The target is the UPF0213 protein YsiG from Lactococcus lactis subsp. lactis.

Target sequence: MNQYFTYILQCSDKTLYCGYTTDLEKRLATHNSGKGAKYTKTRLPVKLLASVDFDNKNDAMSCEWWFKHKLVRKQKLSLIKNDLIKEKFIEYLELKQKKNIHLK

Starting nanobody, numbered sequentially along its chain: ELQLVESGGGLVQAGGSLTVSCAASGFTISSNSMGWSRQAPGKERELVAMIFTDGDTLYADTVEGRFTISRDNAKNTLYLQMNSLKPEDTAMYYCVAREYTRGVSTSDVPSYWGQGTQVTVSG

Predicted complex (target, then binder):
């Protein structure tokens, strides 16, 4: 029922901003009104490039962290282009973080 | 309808090589993220390799540099080439197709499995 989002914006200077929200439309409007984040306030307008939904907050926040800290710009752009953020994040957790993810 | 059938398992000495295969029917391998998982006796299944729709691959640290996942789209077949095998690699090897539905949890990703092929590494 509830949705939790990792989202990626393109700023006016072509840089990327990654964030977390439960309401994409509201959050995008907040950014473009200048009330979003210090980074985006000076780089308006922003547009939504991609979003990834999960059924819980922890996964969406972990995906945000991974996207921000484990990828270089070329990789980020490739994931957005190919729509593979969700898939590669999930498999990164299982294969590289050595977490015990239950397989069904 | 959908079917995954593994083959190519067997007994091999430590340091040796083996390729396992997975023939798919009822869907197109190149249109899905595909992987290999393994289960040793008394252990939980663990994913060891993935190939994504863009052709990129990802490996568990325990097999990286030794195992190569690949696919042959004309034969609709997935492969795992295993080199420098160790006794720790002894397991039942399963072909897996993963489904990344909206609102999925990372702890509960729907998957389709084959019946597995046994790889036994002696030494």
């Amino acid at each position: 029922m509830n949705q939790y989002f990792t989202y990626i914006l393109q700023c006016s200077d072509k840089t990327l901003y990654c964030g977390y929200t439960t309401d994409l439309e509201k959050r995008l409007a907040t950014h473009n009104s200048g009330k979003g984040a210090k980074y985006t306030k000076t780089r308006l307008p922003v547009k939504l490039l991609a979003s990834v939904d999960f059924d819980n907050k922890n996964d969406a926040m972990s995906c945000e962290w991974w996207f921000k800290h484990k990828l270089v710009r070329k990789q980020k752009l490739s994931l957005i282009k190919n729509d593979l953020i969700k898939e590669k994040f999930i498999e990164y957790l299982e294969l590289k973080q050595k977490k015990n993810i239950h397989l069904k | 309808e959908l079917q995954l059938v593994e083959s190519g398992g067997g007994l091999v000495q430590a340091g040796g090589s083996l390729t396992v295969s997975c023939a798919a029917s009822g869907f197109t391998i190149s249109s899905n993220s595909m992987g290999w998982s393994r289960q040793a006796p008394g252990k939980e299944r663990e994913l060891v390799a993935m190939i994504f729709t863009d052709g990129d691959t990802l490996y568990a640290d325990t097999v990286e540099g030794r195992f190569t996942i690949s696919r042959d789209n004309a034969k609709n077949t997935l492969y795992l080439q295993m080199n420098s095998l160790k006794p720790e690699d002894t397991a039942m090897y399963y072909c897996v197709a993963r489904e990344y539905t909206r609102g999925v949890s990372t702890s509960d990703v729907p998957s389709y499995w084959g019946q597995g092929t046994q790889v036994t590494v002696s030494g």

Every structure and outcome here reflects a computed prediction of the interface, with nothing measured at the bench.

Round 1 makes the CDR3 swaps V104P, S105G and D108G, and scores far below the starting design. Originally, V104 rests against target K86 and D108 forms a salt bridge with target K104. The variant has no reliable placement, perhaps because it loses that charge while proline and glycine alter the loop's shape.

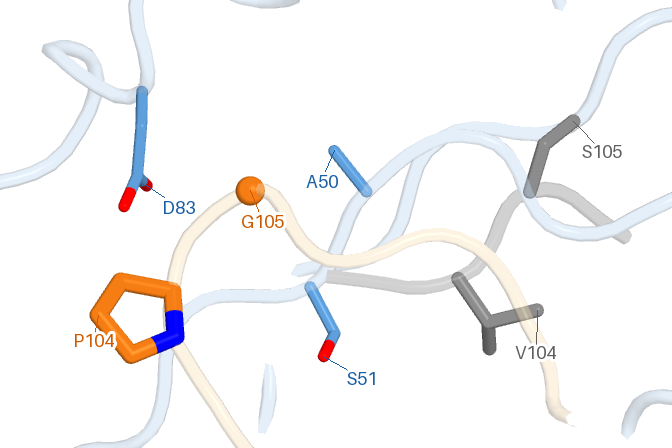
S105G and V104P near target A50, S51 and D83 (blue), with old side chains gray, new ones orange and the old binder overlaid on the new pose. Dashes in these pictures mark polar contacts in a single prediction; the discussion ignores those that don't recur across predictions.

Round 2 combines D54L in CDR2 with Y100H and T101D in CDR3, which is expected to hurt greatly. Leucine cannot keep D54's salt bridge to target K88, and histidine offers a smaller ring where Y100 lies on target E87, I90 and E91. Either loss could explain why the docking becomes uncertain.

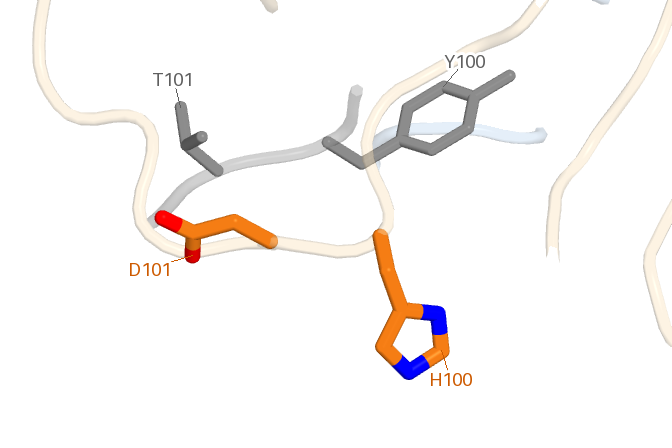
Y100H and T101D in overlay, with no target residue close enough to draw.

Round 3, with T53L in CDR2 and T101W, scores far below the running best. Binder T53 only grazes target L84, and T101 hydrogen-bonds to target K86 through its backbone. No dependable pose emerges, and these contacts do not show why.

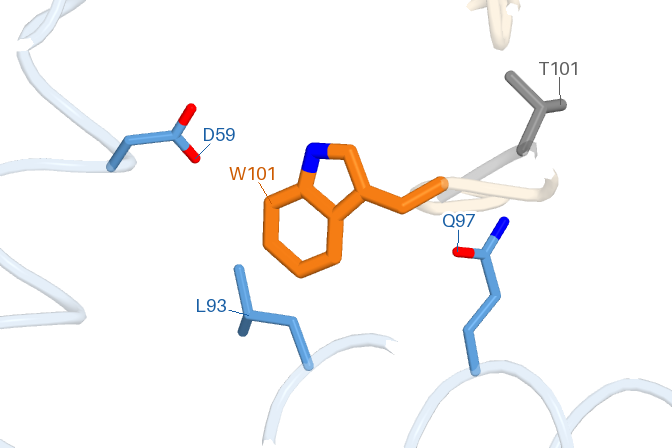
T101W in overlay, with target D59, L93 and Q97.

In round 4, the CDR3 swaps R98K, S105G and D108G are expected to hurt badly. R98 forms salt bridges with target E91 and E94. Lysine keeps the charge but has less reach, and the glycines may loosen the loop; the resulting placement is unreliable.

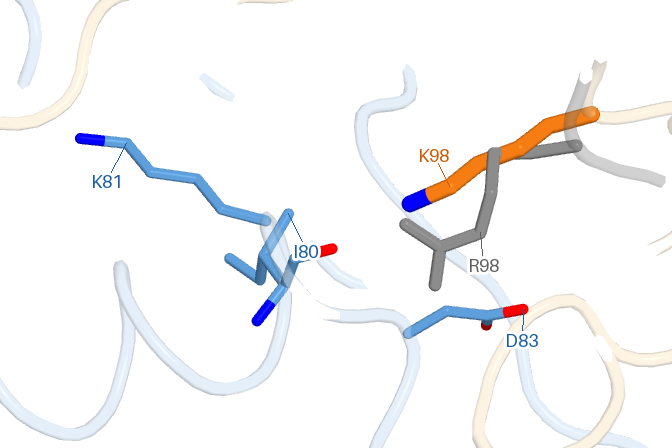
R98K in overlay, with target I80, K81 and D83.

Round 5 tries F52P in CDR2 with R102K and S107N in CDR3, and scores far below the running best. F52 covers target E87, K88 and E91, while R102 pairs with target D53. Losing the aromatic ring is a plausible, though unisolated, cause of the now uncertain pose.

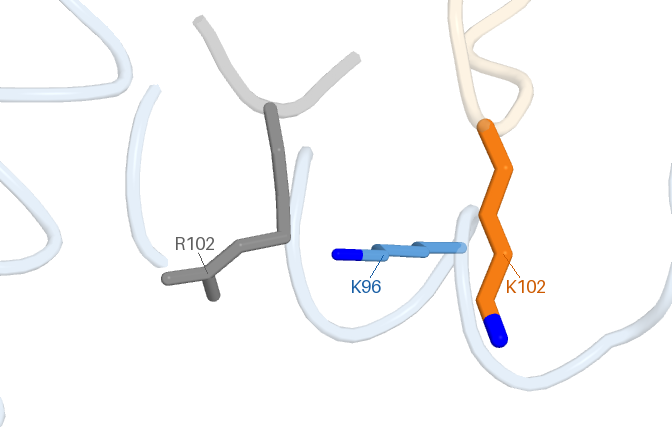
R102K in overlay, with target K96.

Round 6 pairs M50N in CDR2 with R102N and is expected to hurt. M50 touches target E91 and L95, whereas N50 keeps only E91, suggesting that a polar amide suits the leucine poorly. N102 gives up the salt bridge to target D53. Some contacts appear elsewhere, but binder L58 leaves target Y92 and binder V109 leaves target I90.

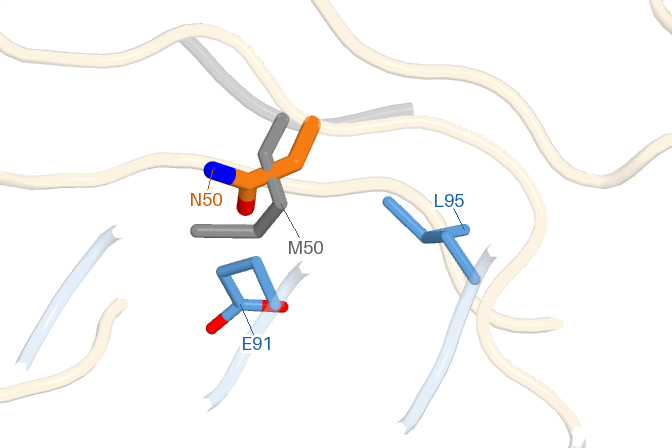
M50N beside target E91 and L95.

With Y100L, V104T and S107Y, round 7 scores far below the running best. Leucine lacks the ring and hydroxyl of Y100, which hydrogen-bonds to target E91, and tyrosine adds bulk where S107 brushes target I101 and H102. The new contacts are too uncertain to assign blame.

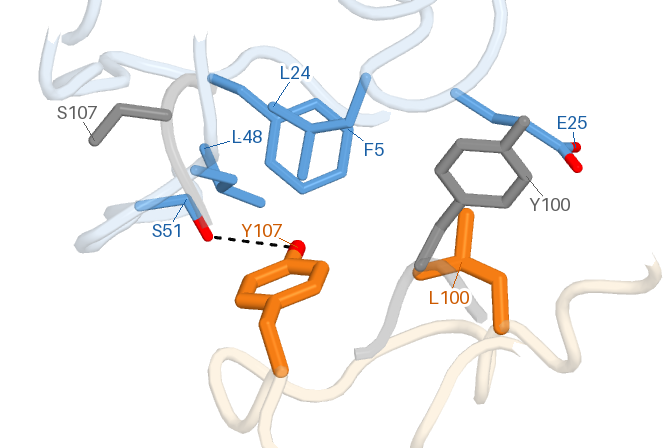
S107Y and Y100L in overlay, with target F5, L24, E25, L48 and S51.

Round 8 brings Y100L, T106R and V109I, together expected to hurt severely. T106 hydrogen-bonds to target D59 and nestles against target F89 and L93, while V109 meets target I90. A long, charged arginine may fit this largely nonpolar patch badly, though Y100 is also lost and the pose is doubtful.

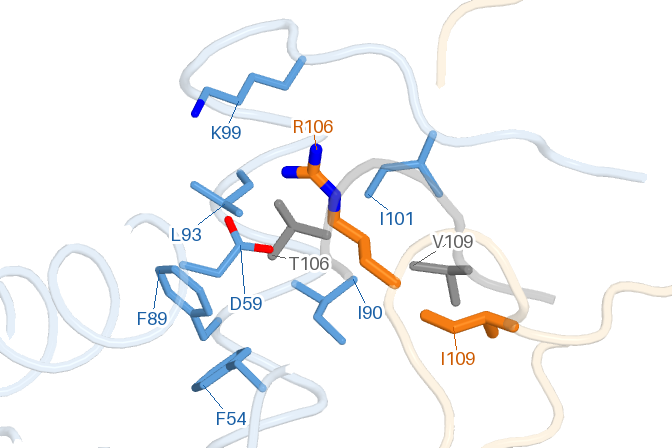
T106R and V109I with target D59, F89, I90 and L93.

Round 9 introduces F52N, V104M and S111W, and scores far below the running best. A small amide replaces the ring lying on the target helix, and tryptophan replaces a serine that skims target K104. Either might disturb the fit, and no convincing arrangement is found.

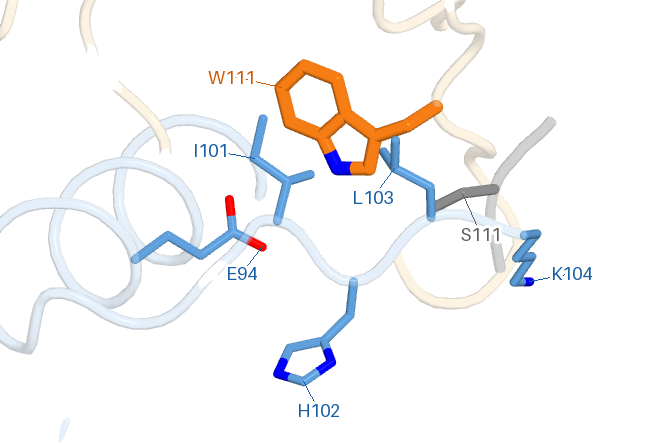
S111W with target E94, H102, L103 and K104.

In round 10, T101R, V104P and D108G are expected to hurt greatly. As in round 1, the valine against target K86 and the aspartate paired with target K104 are both replaced, and the docking is unresolved. A distorted CDR3 is again a possible cause.

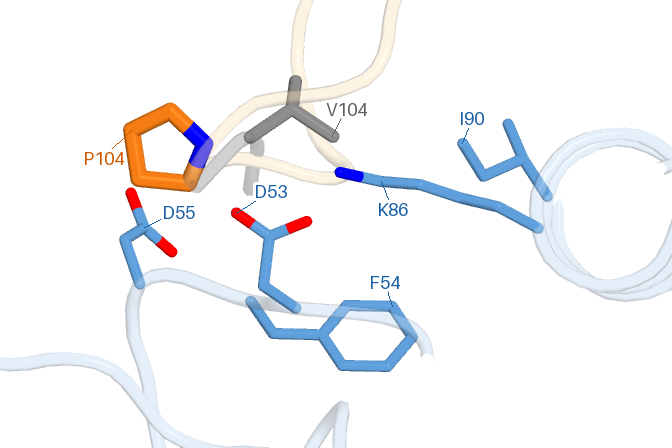
V104P with target D53, F54, D55, K86 and I90.

Round 11 tests T101R alone and scores about level with the running best, which remains the starting design. R101 has no persistent contact, and the backbone hydrogen bonds from position 101 to target K86 and from G103 to target D53 disappear. This tolerance suggests that round 10 suffers mainly from its other swaps.

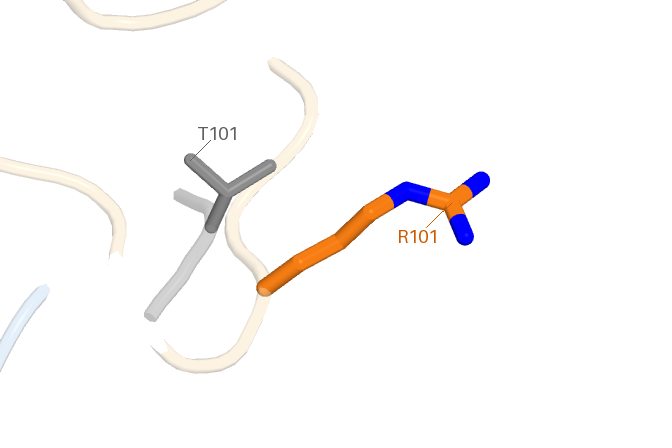
T101R in overlay, with no target residue within drawing distance.

Round 12 makes V104S, S105G and T106I, and scores above the running best. S104 trades packing against target K86 for a backbone hydrogen bond to it, and the G105 backbone bonds to target D55. I106 loses threonine's side-chain bond to target D59 but keeps the backbone one, and adds target I90 to its packing. Binder G103 also pairs backbone to backbone with target D53. The loop may now seat its main chain better, and all three swaps carry forward.

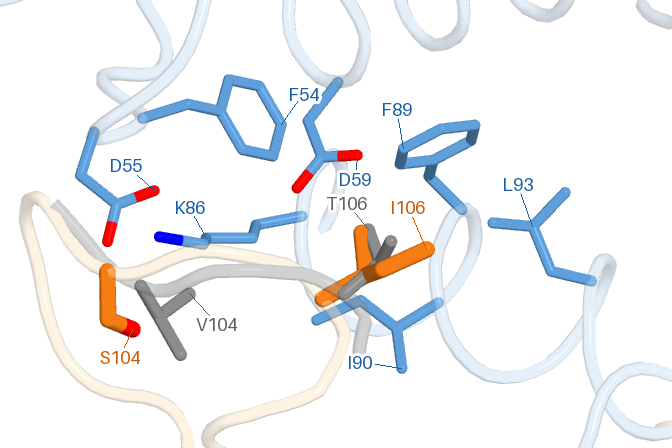
T106I and V104S with target D55, D59, K86, F89, I90 and L93.

Round 13 adds D54Y and R98Y, which is expected to hurt. The salt bridges from D54 to target K88 and from R98 to target E91 and E94 vanish, and the binder docks differently. Y54 now lies on target E91, E94 and L95, while Y98 hardly reaches the target. The charges may therefore help set the orientation.

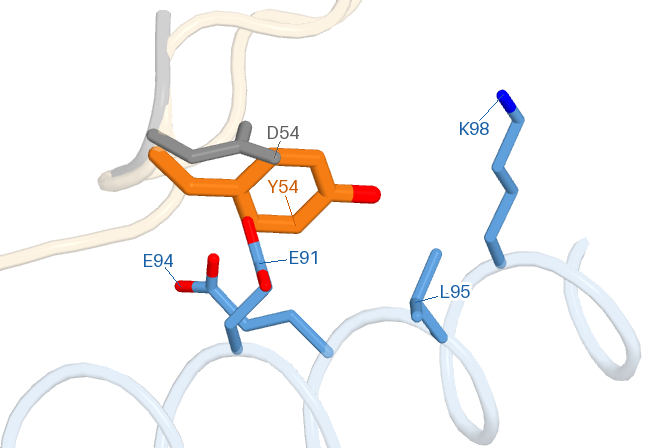
D54Y in overlay, with target E91, E94, L95 and K98.

With F52K and the CDR3 swaps T101Y and P110Y, round 14 scores far below the running best. Lysine replaces a ring that lies against target K88, risking repulsion, while P110 has no lasting contact to lose. The pose is unreliable, as with every F52 replacement so far, though none comes alone.

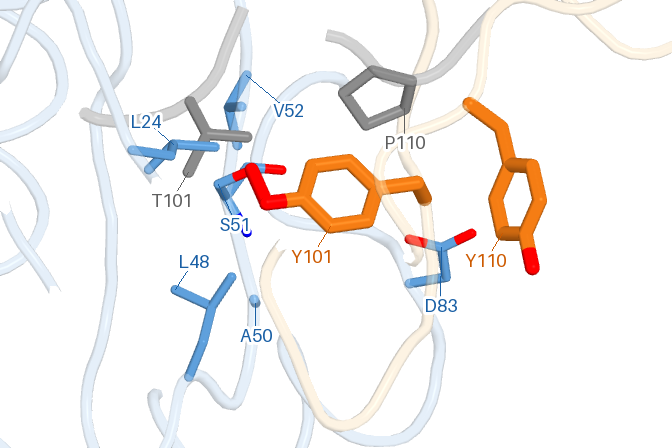
T101Y and P110Y in overlay, with target L24, L48, V52 and D83.

Round 15 combines S31D in CDR1 with T101R and P110I, and is expected to help. Binder positions 31 and 110 make no steady contact before or after, and R101 keeps the backbone bond to target K86. Binder D108 even approaches the like-charged target D55. The contacts do not explain the gain, but all three swaps join the running best.

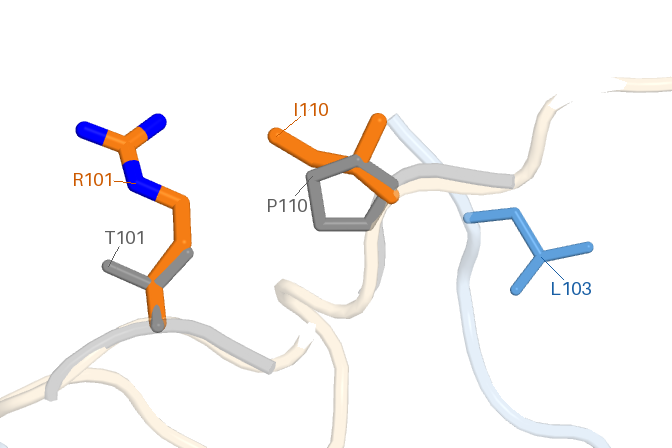
T101R and P110I with target L103.

Round 16, with R98I and S107Q, scores far below the running best. Isoleucine cannot replace R98's salt bridges to target E91 and E94, and glutamine enlarges a residue now resting on target H102. The lost charge is a likely contributor to the uncertain docking.

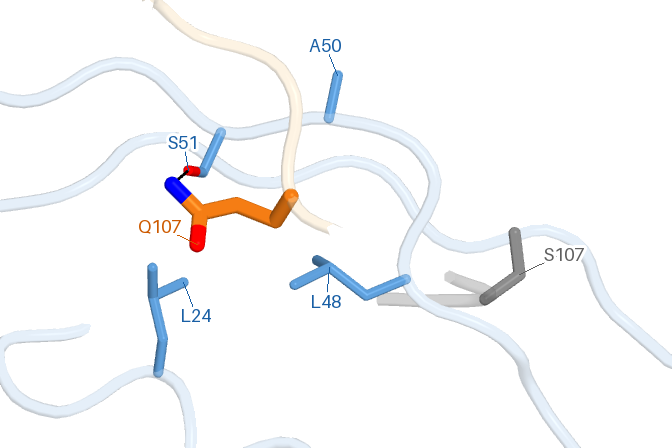
S107Q in overlay, with target L24, L48, A50 and S51.

In round 17, the single swap Y100N is expected to hurt severely. Y100 spreads across target E87, I90 and E91 and hydrogen-bonds to E91; with asparagine, no trustworthy pose remains. A short amide probably cannot cover the same surface, consistent with the poor outcomes of the histidine and leucine variants.

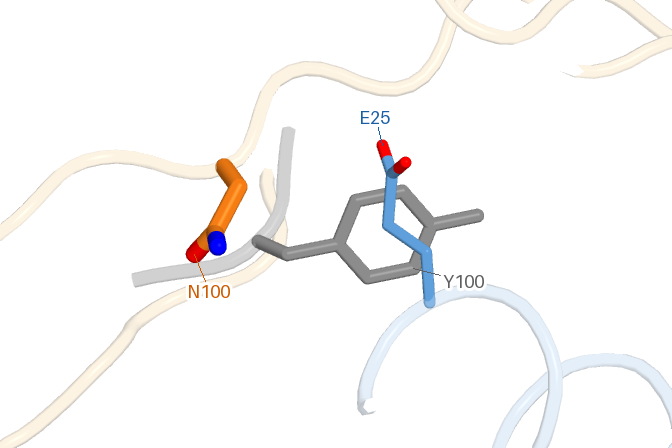
Y100N in overlay, with target E25.

Round 18 makes I106V and scores slightly above the running best. Valine keeps the backbone bond to target D59 and the packing against target D59, F89, I90 and L93, shedding only target I101. Isoleucine's extra carbon seems unnecessary, and the swap is kept.

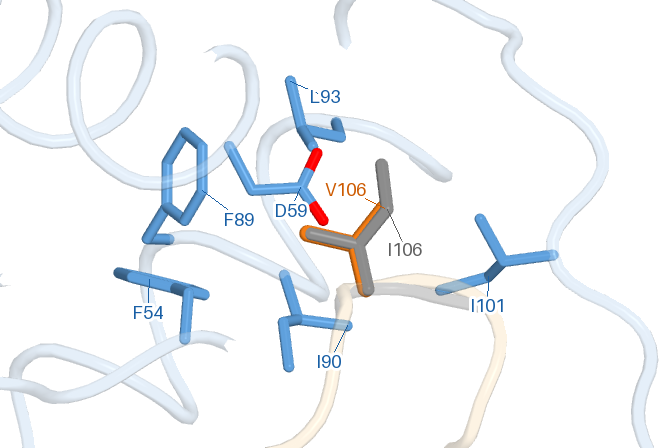
I106V with target D59, F89, I90, L93 and I101.

Round 19 pairs M50V with V106A and is expected to help. V50 retains methionine's contacts with target E91 and L95. A106 gives up its packing yet keeps the backbone bond to target D59, and binder E44 loses a hydrogen bond to target N100. These contacts do not account for the gain, and neither swap can be credited alone. Both are kept.

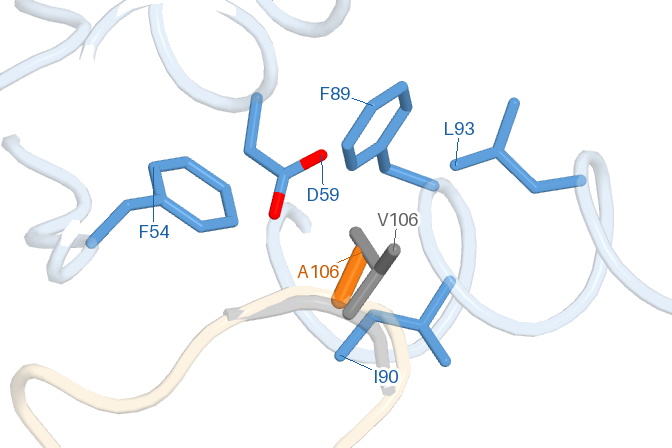
V106A with target F54, D59, F89, I90 and L93.

The overall best is the round 19 design, which scores far above the start and has a confidently predicted interface. It carries S31D, M50V, T101R, V104S, S105G, T106A and P110I.

Final sequence: ELQLVESGGGLVQAGGSLTVSCAASGFTISDNSMGWSRQAPGKERELVAVIFTDGDTLYADTVEGRFTISRDNAKNTLYLQMNSLKPEDTAMYYCVAREYRRGSGASDVISYWGQGTQVTVSG

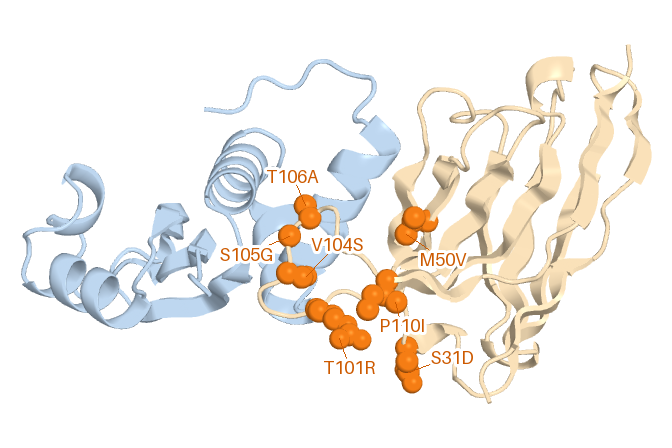
The final complex, with the target pale blue, the binder pale orange and side chains that differ from the start as orange spheres.

The predictions favor a binder that covers the target helix from K86 to K96 with aromatic and nonpolar side chains. Binder Y100, against target E87, I90 and E91, has the clearest support, while the case for F52 rests on combined swaps. At binder position 50, methionine or valine reaches target L95, alongside binder L47 and L58. Complementary charges surround this patch: binder R98 meets target E91 and E94, binder D54 and D56 meet target K88, and the untested framework residues D61 and E64 meet target K96.

From binder positions 103 to 106, the predictions favor small residues whose backbone bonds to target D53, D55, K86 and D59. Position 106 accepts isoleucine, valine or alanine, so its backbone bond appears to matter more than its bulk. The changes to avoid are removing the aromatic rings or the paired charges at binder positions 54 and 98. Proline at 104, arginine at 106 and glycine at 108 also appear only in much poorer binders, though always alongside other swaps.